The starting design is a 69-residue helical minibinder against a plasmid transfer protein from Klebsiella.

Target sequence: MNTIITAHQEIVIENSVRYIELLQTEAAKILDEYWDAWKTRNQMISKTTYANGGRFLPGRFAPVFKKVGSSQKLTIVWKDFSPRFKNKIEHHGVVVKPKLGGYSVSCFKNALDWELEMIQETENKIKPIRELLAECHQRKLADIKRLEKLKRLI

Starting binder: MTAEEYQARFDRADKKIVELVKKSPKEAEAWLKKNFPEWYELVKNMKLTKDELLEVMRAAVLFDDKEFD

A model of the two together, with the target as the first chain:
Amino acid sequence: MNTIITAHQEIVIENSVRYIELLQTEAAKILDEYWDAWKTRNQMISKTTYANGGRFLPGRFAPVFKKVGSSQKLTIVWKDFSPRFKNKIEHHGVVVKPKLGGYSVSCFKNALDWELEMIQETENKIKPIRELLAECHQRKLADIKRLEKLKRLI
Amino acid sequence: MTAEEYQARFDRADKKIVELVKKSPKEAEAWLKKNFPEWYELVKNMKLTKDELLEVMRAAVLFDDKEFD
């Protein structure tokens, strides 16, 4: 039967799950705000551009949740939604690869000036959440393994 | 719409619109006119390459909330 020690470990794990859910909820709000503004900005620019006989160059980059590996860990990545004609490939956007140290301006090749500003502002908000999600997931896995070991000693 | 709903909408549409543009630009233009007439009207008098037509179709899917076939 569980002891006081295993009961405490179970509470720690439960709190980690709750905190991960809160972090995901906060990230979702940030993503939703980006997508709404990004959509609105692209609609406004296209209306003006095509009305003047020009070519619309749509924004390319938006952030999404992504599951990593078999661990059910969620992270937040950027996707490039630009068209690709040459190959039969997956057509749900291409994950932008971060550089060492994370996402910098150089990761977003051919981003429009207004879009790059939005990307930087949003990434400043997302980056700490992405880091906390990674840390909390690792701690949760370690605590689950510790609980399993404790249960074997009892 | 949430970011996840926008992404799902894009994923459902993109394979279809890429195949339409590859198969027949005329059919792709008809699809755009049927589903996104406002976007079609913006570009109908322009000579669009296949890549440019696909960009307009993707923009309509991503940036318009209208349902489509």

All structures and verdicts on binding here are computed predictions, untested by experiment.

Binder helix 1 runs from target Trp35 toward the target loop carrying His91 and His92. Helix 3 rests against target Ser46 and Tyr50, while helix 4 reaches from target Phe85 to a patch around target Trp38 and Phe56. Every mutation is in the binder and is made on the running best, initially this design.

## Round 1: p.Leu62Phe

By the model, p.Leu62Phe leaves the chance of binding about the same and is not kept. In helix 4, the ring retains leucine's contacts with target Trp35 and Trp38 and adds target Phe81. Binder Phe10 loses that same partner, so this may simply be a trade.

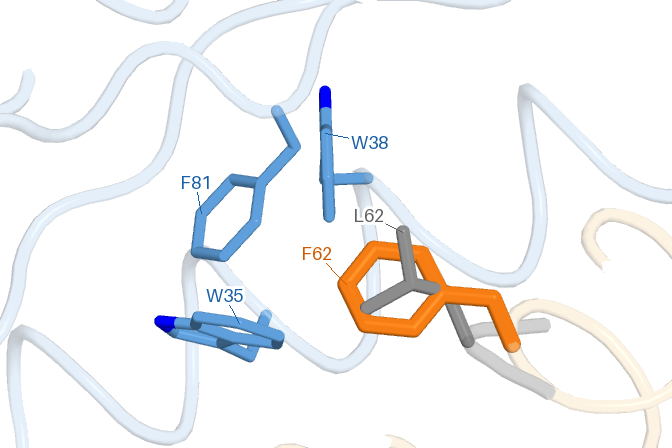
The p.Leu62Phe site, with the old side chain gray, the new one orange, and target Trp35, Trp38 and Phe81 blue. Here and below, any dashes link polar atoms that lie close in one sampled model; the description keeps to bonds found in a majority of the models.

## Round 2: p.Met46Arg

Predicted binding is about as likely with p.Met46Arg, so methionine stays. This loop residue leaves target Tyr50 and Arg55 to touch target Gly53 and hydrogen-bond to the Gly54 backbone. Polar gains plausibly offset the lost packing.

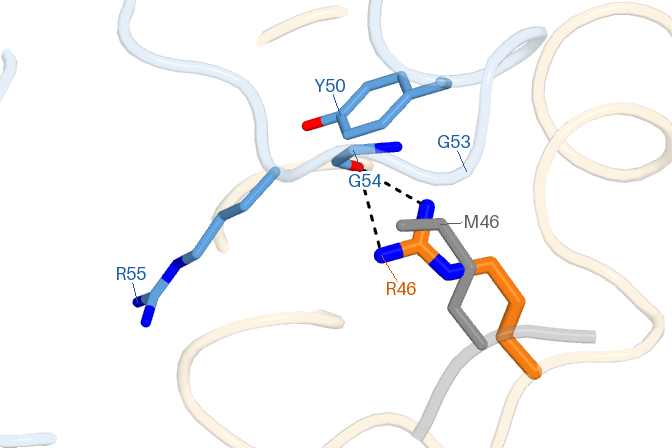
The p.Met46Arg site with target Tyr50, Gly53, Gly54 and Arg55.

## Round 3: p.Phe63Ile

With p.Phe63Ile, the design is less likely to bind, by the model, and is dropped. The helix 4 phenylalanine spans target Trp38, Lys39, Asn42, Gln43, Phe56 and Pro58. Isoleucine keeps the backbone hydrogen bond to Gln43 but loses Trp38, Lys39 and Pro58, suggesting that hydrophobicity alone cannot replace the ring's reach.

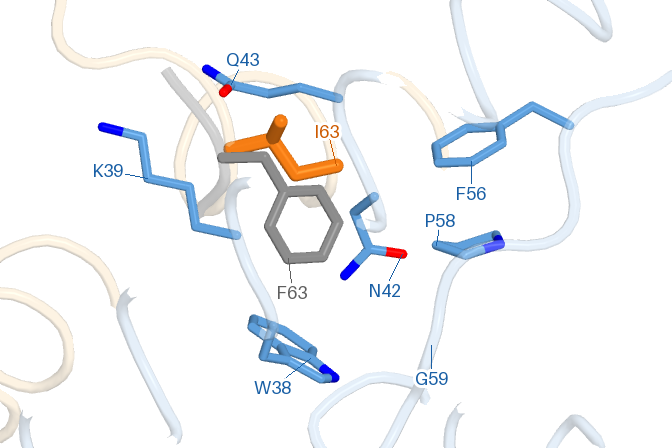
The p.Phe63Ile site amid target Trp38, Lys39, Asn42, Gln43, Phe56 and Pro58.

## Round 4: p.Asp11Leu + p.Leu54Val + p.Phe63Gln

Together, these mutations lower the predicted likelihood of binding and are discarded. Binder Leu11 in helix 1 adds target Phe81, and binder Val54 in helix 4 adds target Pro83. Binder Gln63 touches target Gln43 and hydrogen-bonds to target Lys47, but abandons the aromatic patch. That loss is a reasonable suspect, though it is not isolated.

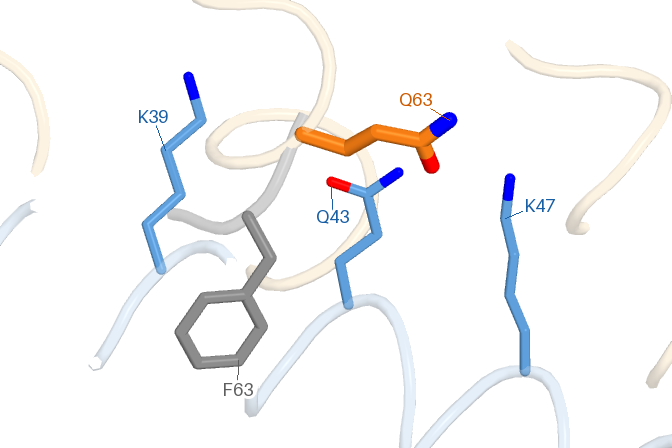
The p.Phe63Gln site with target Lys39, Gln43 and Lys47, the old binder overlaid on the new pose.

## Round 5: p.Leu54Phe

The model finds p.Leu54Phe about equally likely to bind, and leucine remains. The larger side chain keeps target Phe85 and adds Pro83, while binder Leu62 loses target Trp35. Extra bulk against this loop appears to buy little.

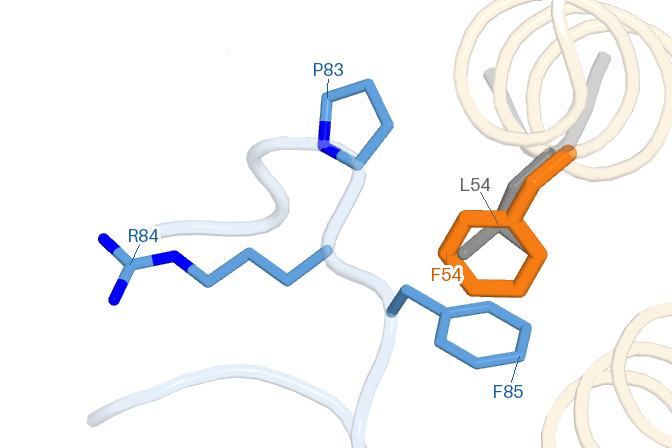
The p.Leu54Phe site beside target Pro83, Arg84 and Phe85.

## Round 6: p.Asp14Ala

The p.Asp14Ala design is more likely to bind, by the model, and becomes the running best. This helix 1 position switches contact from target His91 to His92. Alanine favors helices and avoids the cost of partly burying a charge, either of which may matter more than the switch.

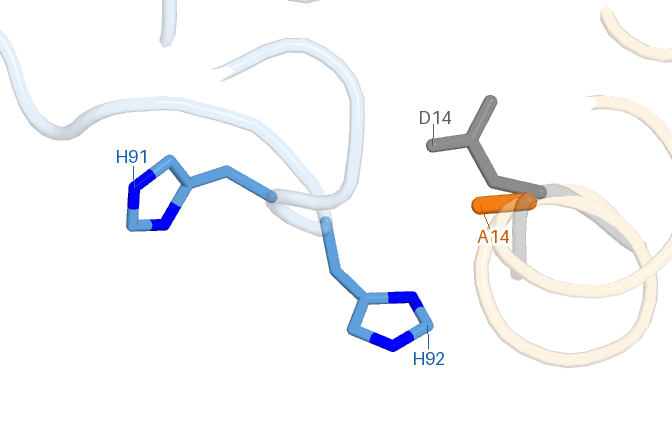
The p.Asp14Ala site beside target His91 and His92.

## Round 7: p.Ala3Asp + p.Met46Ile + p.Asp64Glu

This combination makes predicted binding less likely and is not kept. Binder Ala3, early in helix 1, sits against target Leu31 and Trp35, with a backbone hydrogen bond to target Asp32. Aspartate instead forms salt bridges with target Lys66 and Lys79, and the pose shifts. In the binder loops, Ile46 retains target Tyr50 and Glu64 hydrogen-bonds to target Gln43. The new polar contacts may not repay the unseating of helix 1, but no single mutation can be blamed.

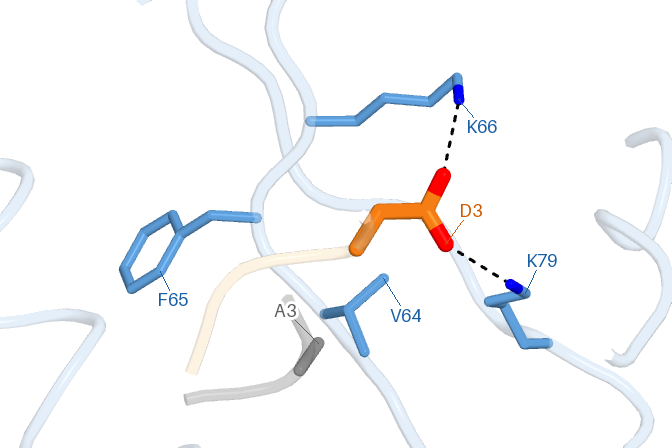
The p.Ala3Asp site with target Val64, Phe65, Lys66 and Lys79, the old binder overlaid on the new pose.

## Round 8: p.Trp39Leu

The modelled chance of binding falls with p.Trp39Leu, so tryptophan stays. In helix 3, leucine touches target Tyr50 instead of Ser46, and binder Leu62 loses target Phe81. The broad indole may help seat the helices in a way leucine cannot.

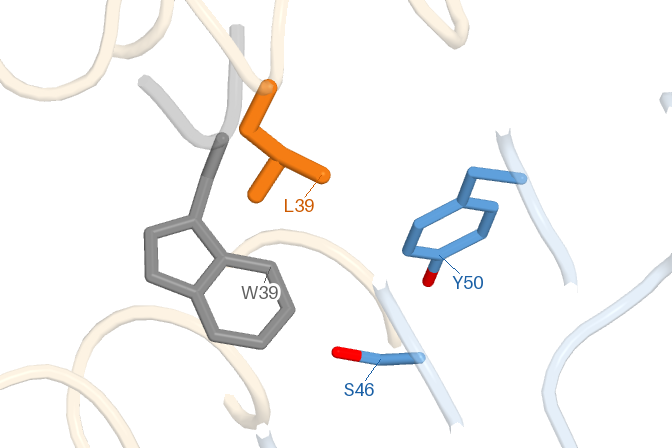
The p.Trp39Leu site with target Ser46 and Tyr50.

## Round 9: p.Met46Ile

Alone, p.Met46Ile leaves predicted binding about as likely and is not adopted. Both hydrophobic side chains lie against target Tyr50. This suggests that round 7's setback comes from its other mutations or from the combination.

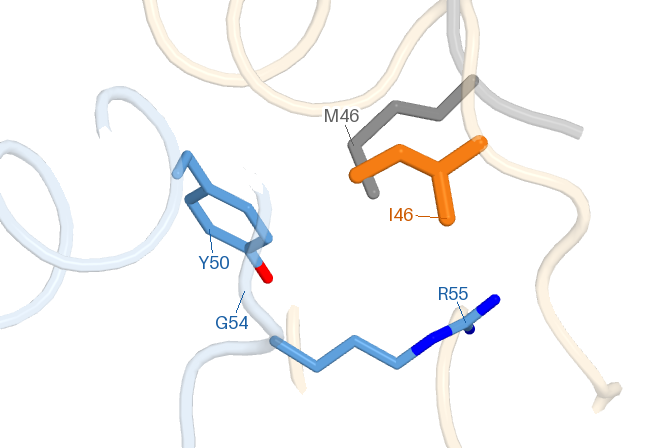
The p.Met46Ile site with target Tyr50, Gly54 and Arg55.

## Round 10: p.Phe10Met

By the model, p.Phe10Met is less likely to bind, and it is dropped. The helix 1 phenylalanine contacts target Phe81 and His92, whereas methionine finds no lasting partner. A flexible chain seems a poor substitute for a rigid ring here.

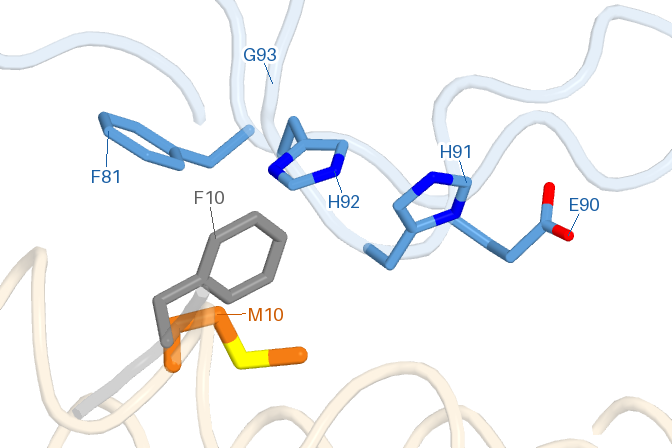
The p.Phe10Met site near target Phe81, His91 and His92.

## Round 11: p.Ala3Pro + p.Leu54Phe + p.Phe63Gln

The model makes this combination far less likely to bind, and it is discarded. Binder Pro3 stays against target Leu31 and Trp35 but loses the backbone hydrogen bond to target Asp32, consistent with proline's missing amide hydrogen. Binder Phe54 only grazes target Pro83, and binder Gln63 gives up target Trp38, Phe56 and Pro58. Disturbing positions 3 and 63 together could explain the large drop, though their shares are unknown.

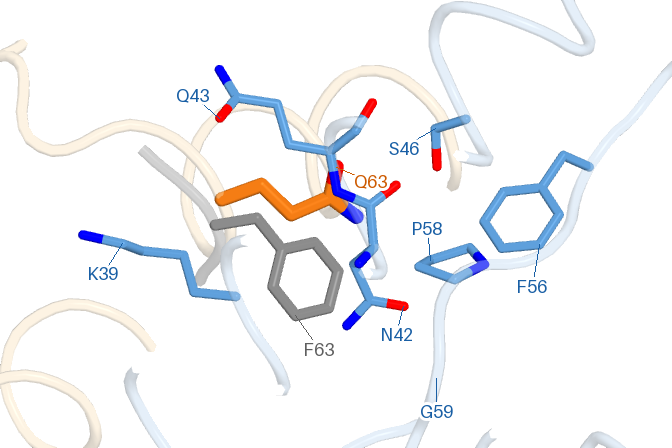
The p.Phe63Gln site with target Lys39, Asn42, Gln43, Phe56 and Pro58.

## Round 12: p.Phe10His

Binding is predicted to be less likely with p.Phe10His, so phenylalanine stays. Histidine touches target Trp35 instead of Phe81 and His92, and binder Asp65 loses its salt bridge to target Lys39. Taken with methionine, this suggests the site prefers a side chain that is both aromatic and nonpolar.

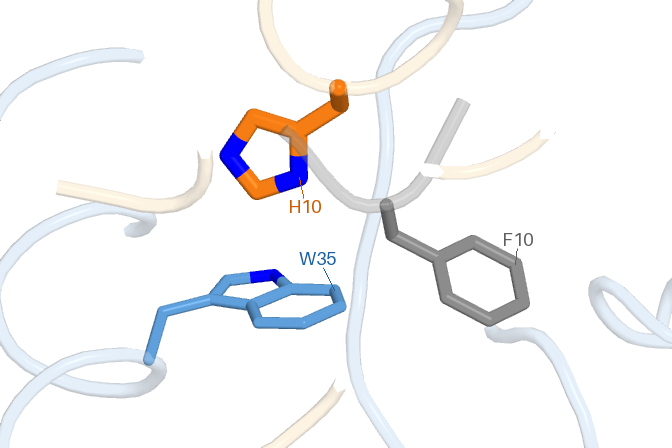
The p.Phe10His site with target Trp35, the old binder overlaid on the new pose.

## Round 13: p.Tyr6Thr

The p.Tyr6Thr mutation makes binding more likely, by the model, and joins p.Asp14Ala in the running best. In helix 1, threonine keeps contact with target Trp35 and Lys39, while the hydrogen bond moves from target Asp36 to Lys39. A compact hydroxyl side chain may fit more comfortably, although gains and losses elsewhere blur the cause.

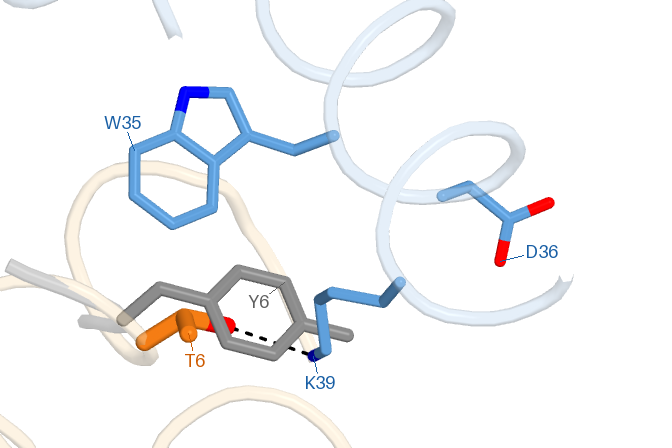
The p.Tyr6Thr site with target Trp35, Asp36 and Lys39.

## Round 14: p.Lys15Tyr

The predicted chance of binding holds steady with p.Lys15Tyr, which is not kept. This helix 1 position retains target His91 and adds Lys88. Nearby binder residues gain target Phe85 and lose target Ile89. The contacts do not explain why the wider footprint brings no benefit.

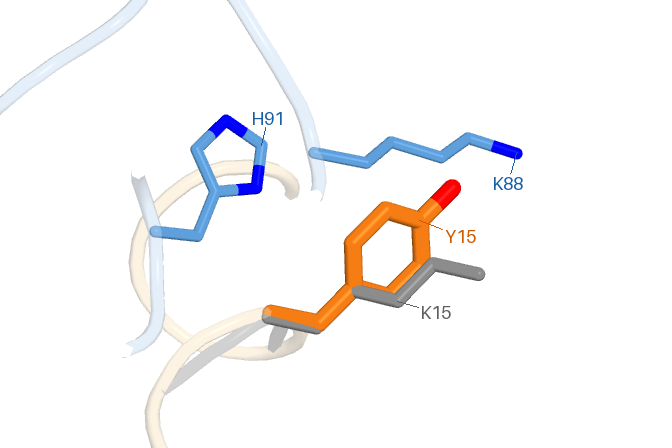
The p.Lys15Tyr site beside target Lys88 and His91.

## Round 15: p.Lys50Leu

With p.Lys50Leu, the design is about as likely to bind, by the model, so lysine remains. Leucine gives this helix 4 position, previously without a stable partner, a contact with target Phe85. As in round 5, more hydrophobic contact with this loop seems to add little.

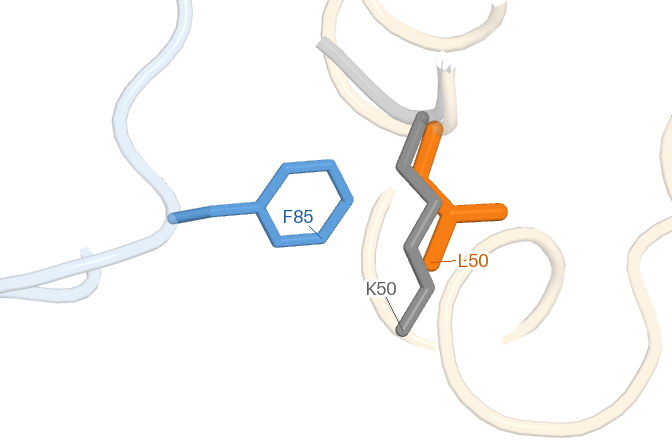
The p.Lys50Leu site beside target Phe85.

## Round 16: p.Gln7Asp + p.Glu55Leu + p.Ala59Ser

These mutations together raise the modelled likelihood of binding and are carried forward. In helix 1, position 7 trades target Phe81 for Trp35, Val64 and a salt bridge with Lys79. In helix 4, binder Leu55 keeps target Pro83 and swaps target Leu57 for Pro58, while binder Ser59 only brushes target Phe56 and Pro58. Both charge pairing and a nonpolar side chain between prolines make chemical sense, but neither is tested alone.

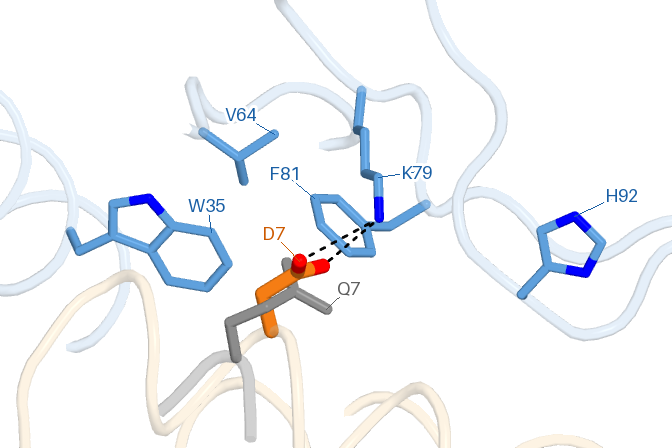
The p.Gln7Asp site with target Trp35, Val64, Lys79 and Phe81.

## What this target wants

The overall best carries p.Tyr6Thr + p.Gln7Asp + p.Asp14Ala + p.Glu55Leu + p.Ala59Ser. By the model, it is far more likely to bind than the start, and its interface is confidently predicted.

Final binder: MTAEETDARFDRAAKKIVELVKKSPKEAEAWLKKNFPEWYELVKNMKLTKDELLLVMRSAVLFDDKEFD

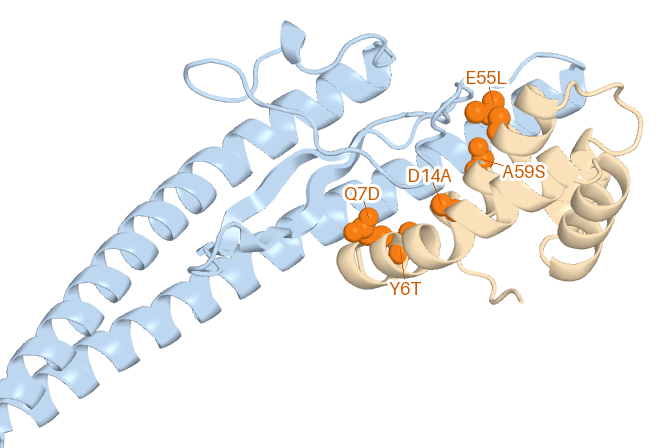
The final complex, with the target pale blue, the binder pale orange and the mutated side chains as orange spheres.

The predictions favor large aromatic anchors: binder Phe10 against target Phe81 and His92, binder Phe63 across the target's Trp38 and Phe56 patch, and binder Trp39 by target Ser46. Along helix 1, they favor compact residues, with threonine at 6 and alanine at 14, and alanine retained at 3. Binder Asp7 facing target Lys79 and binder Leu55 between target Pro58 and Pro83 are favored as a package with binder Ser59.

On these predictions, avoid shrinking the aromatic anchors, and be wary of combinations that disturb the backbone hydrogen bond at binder position 3. The single mutations tried at binder positions 15, 46, 50, 54 and 62 make little difference, even when they add contacts.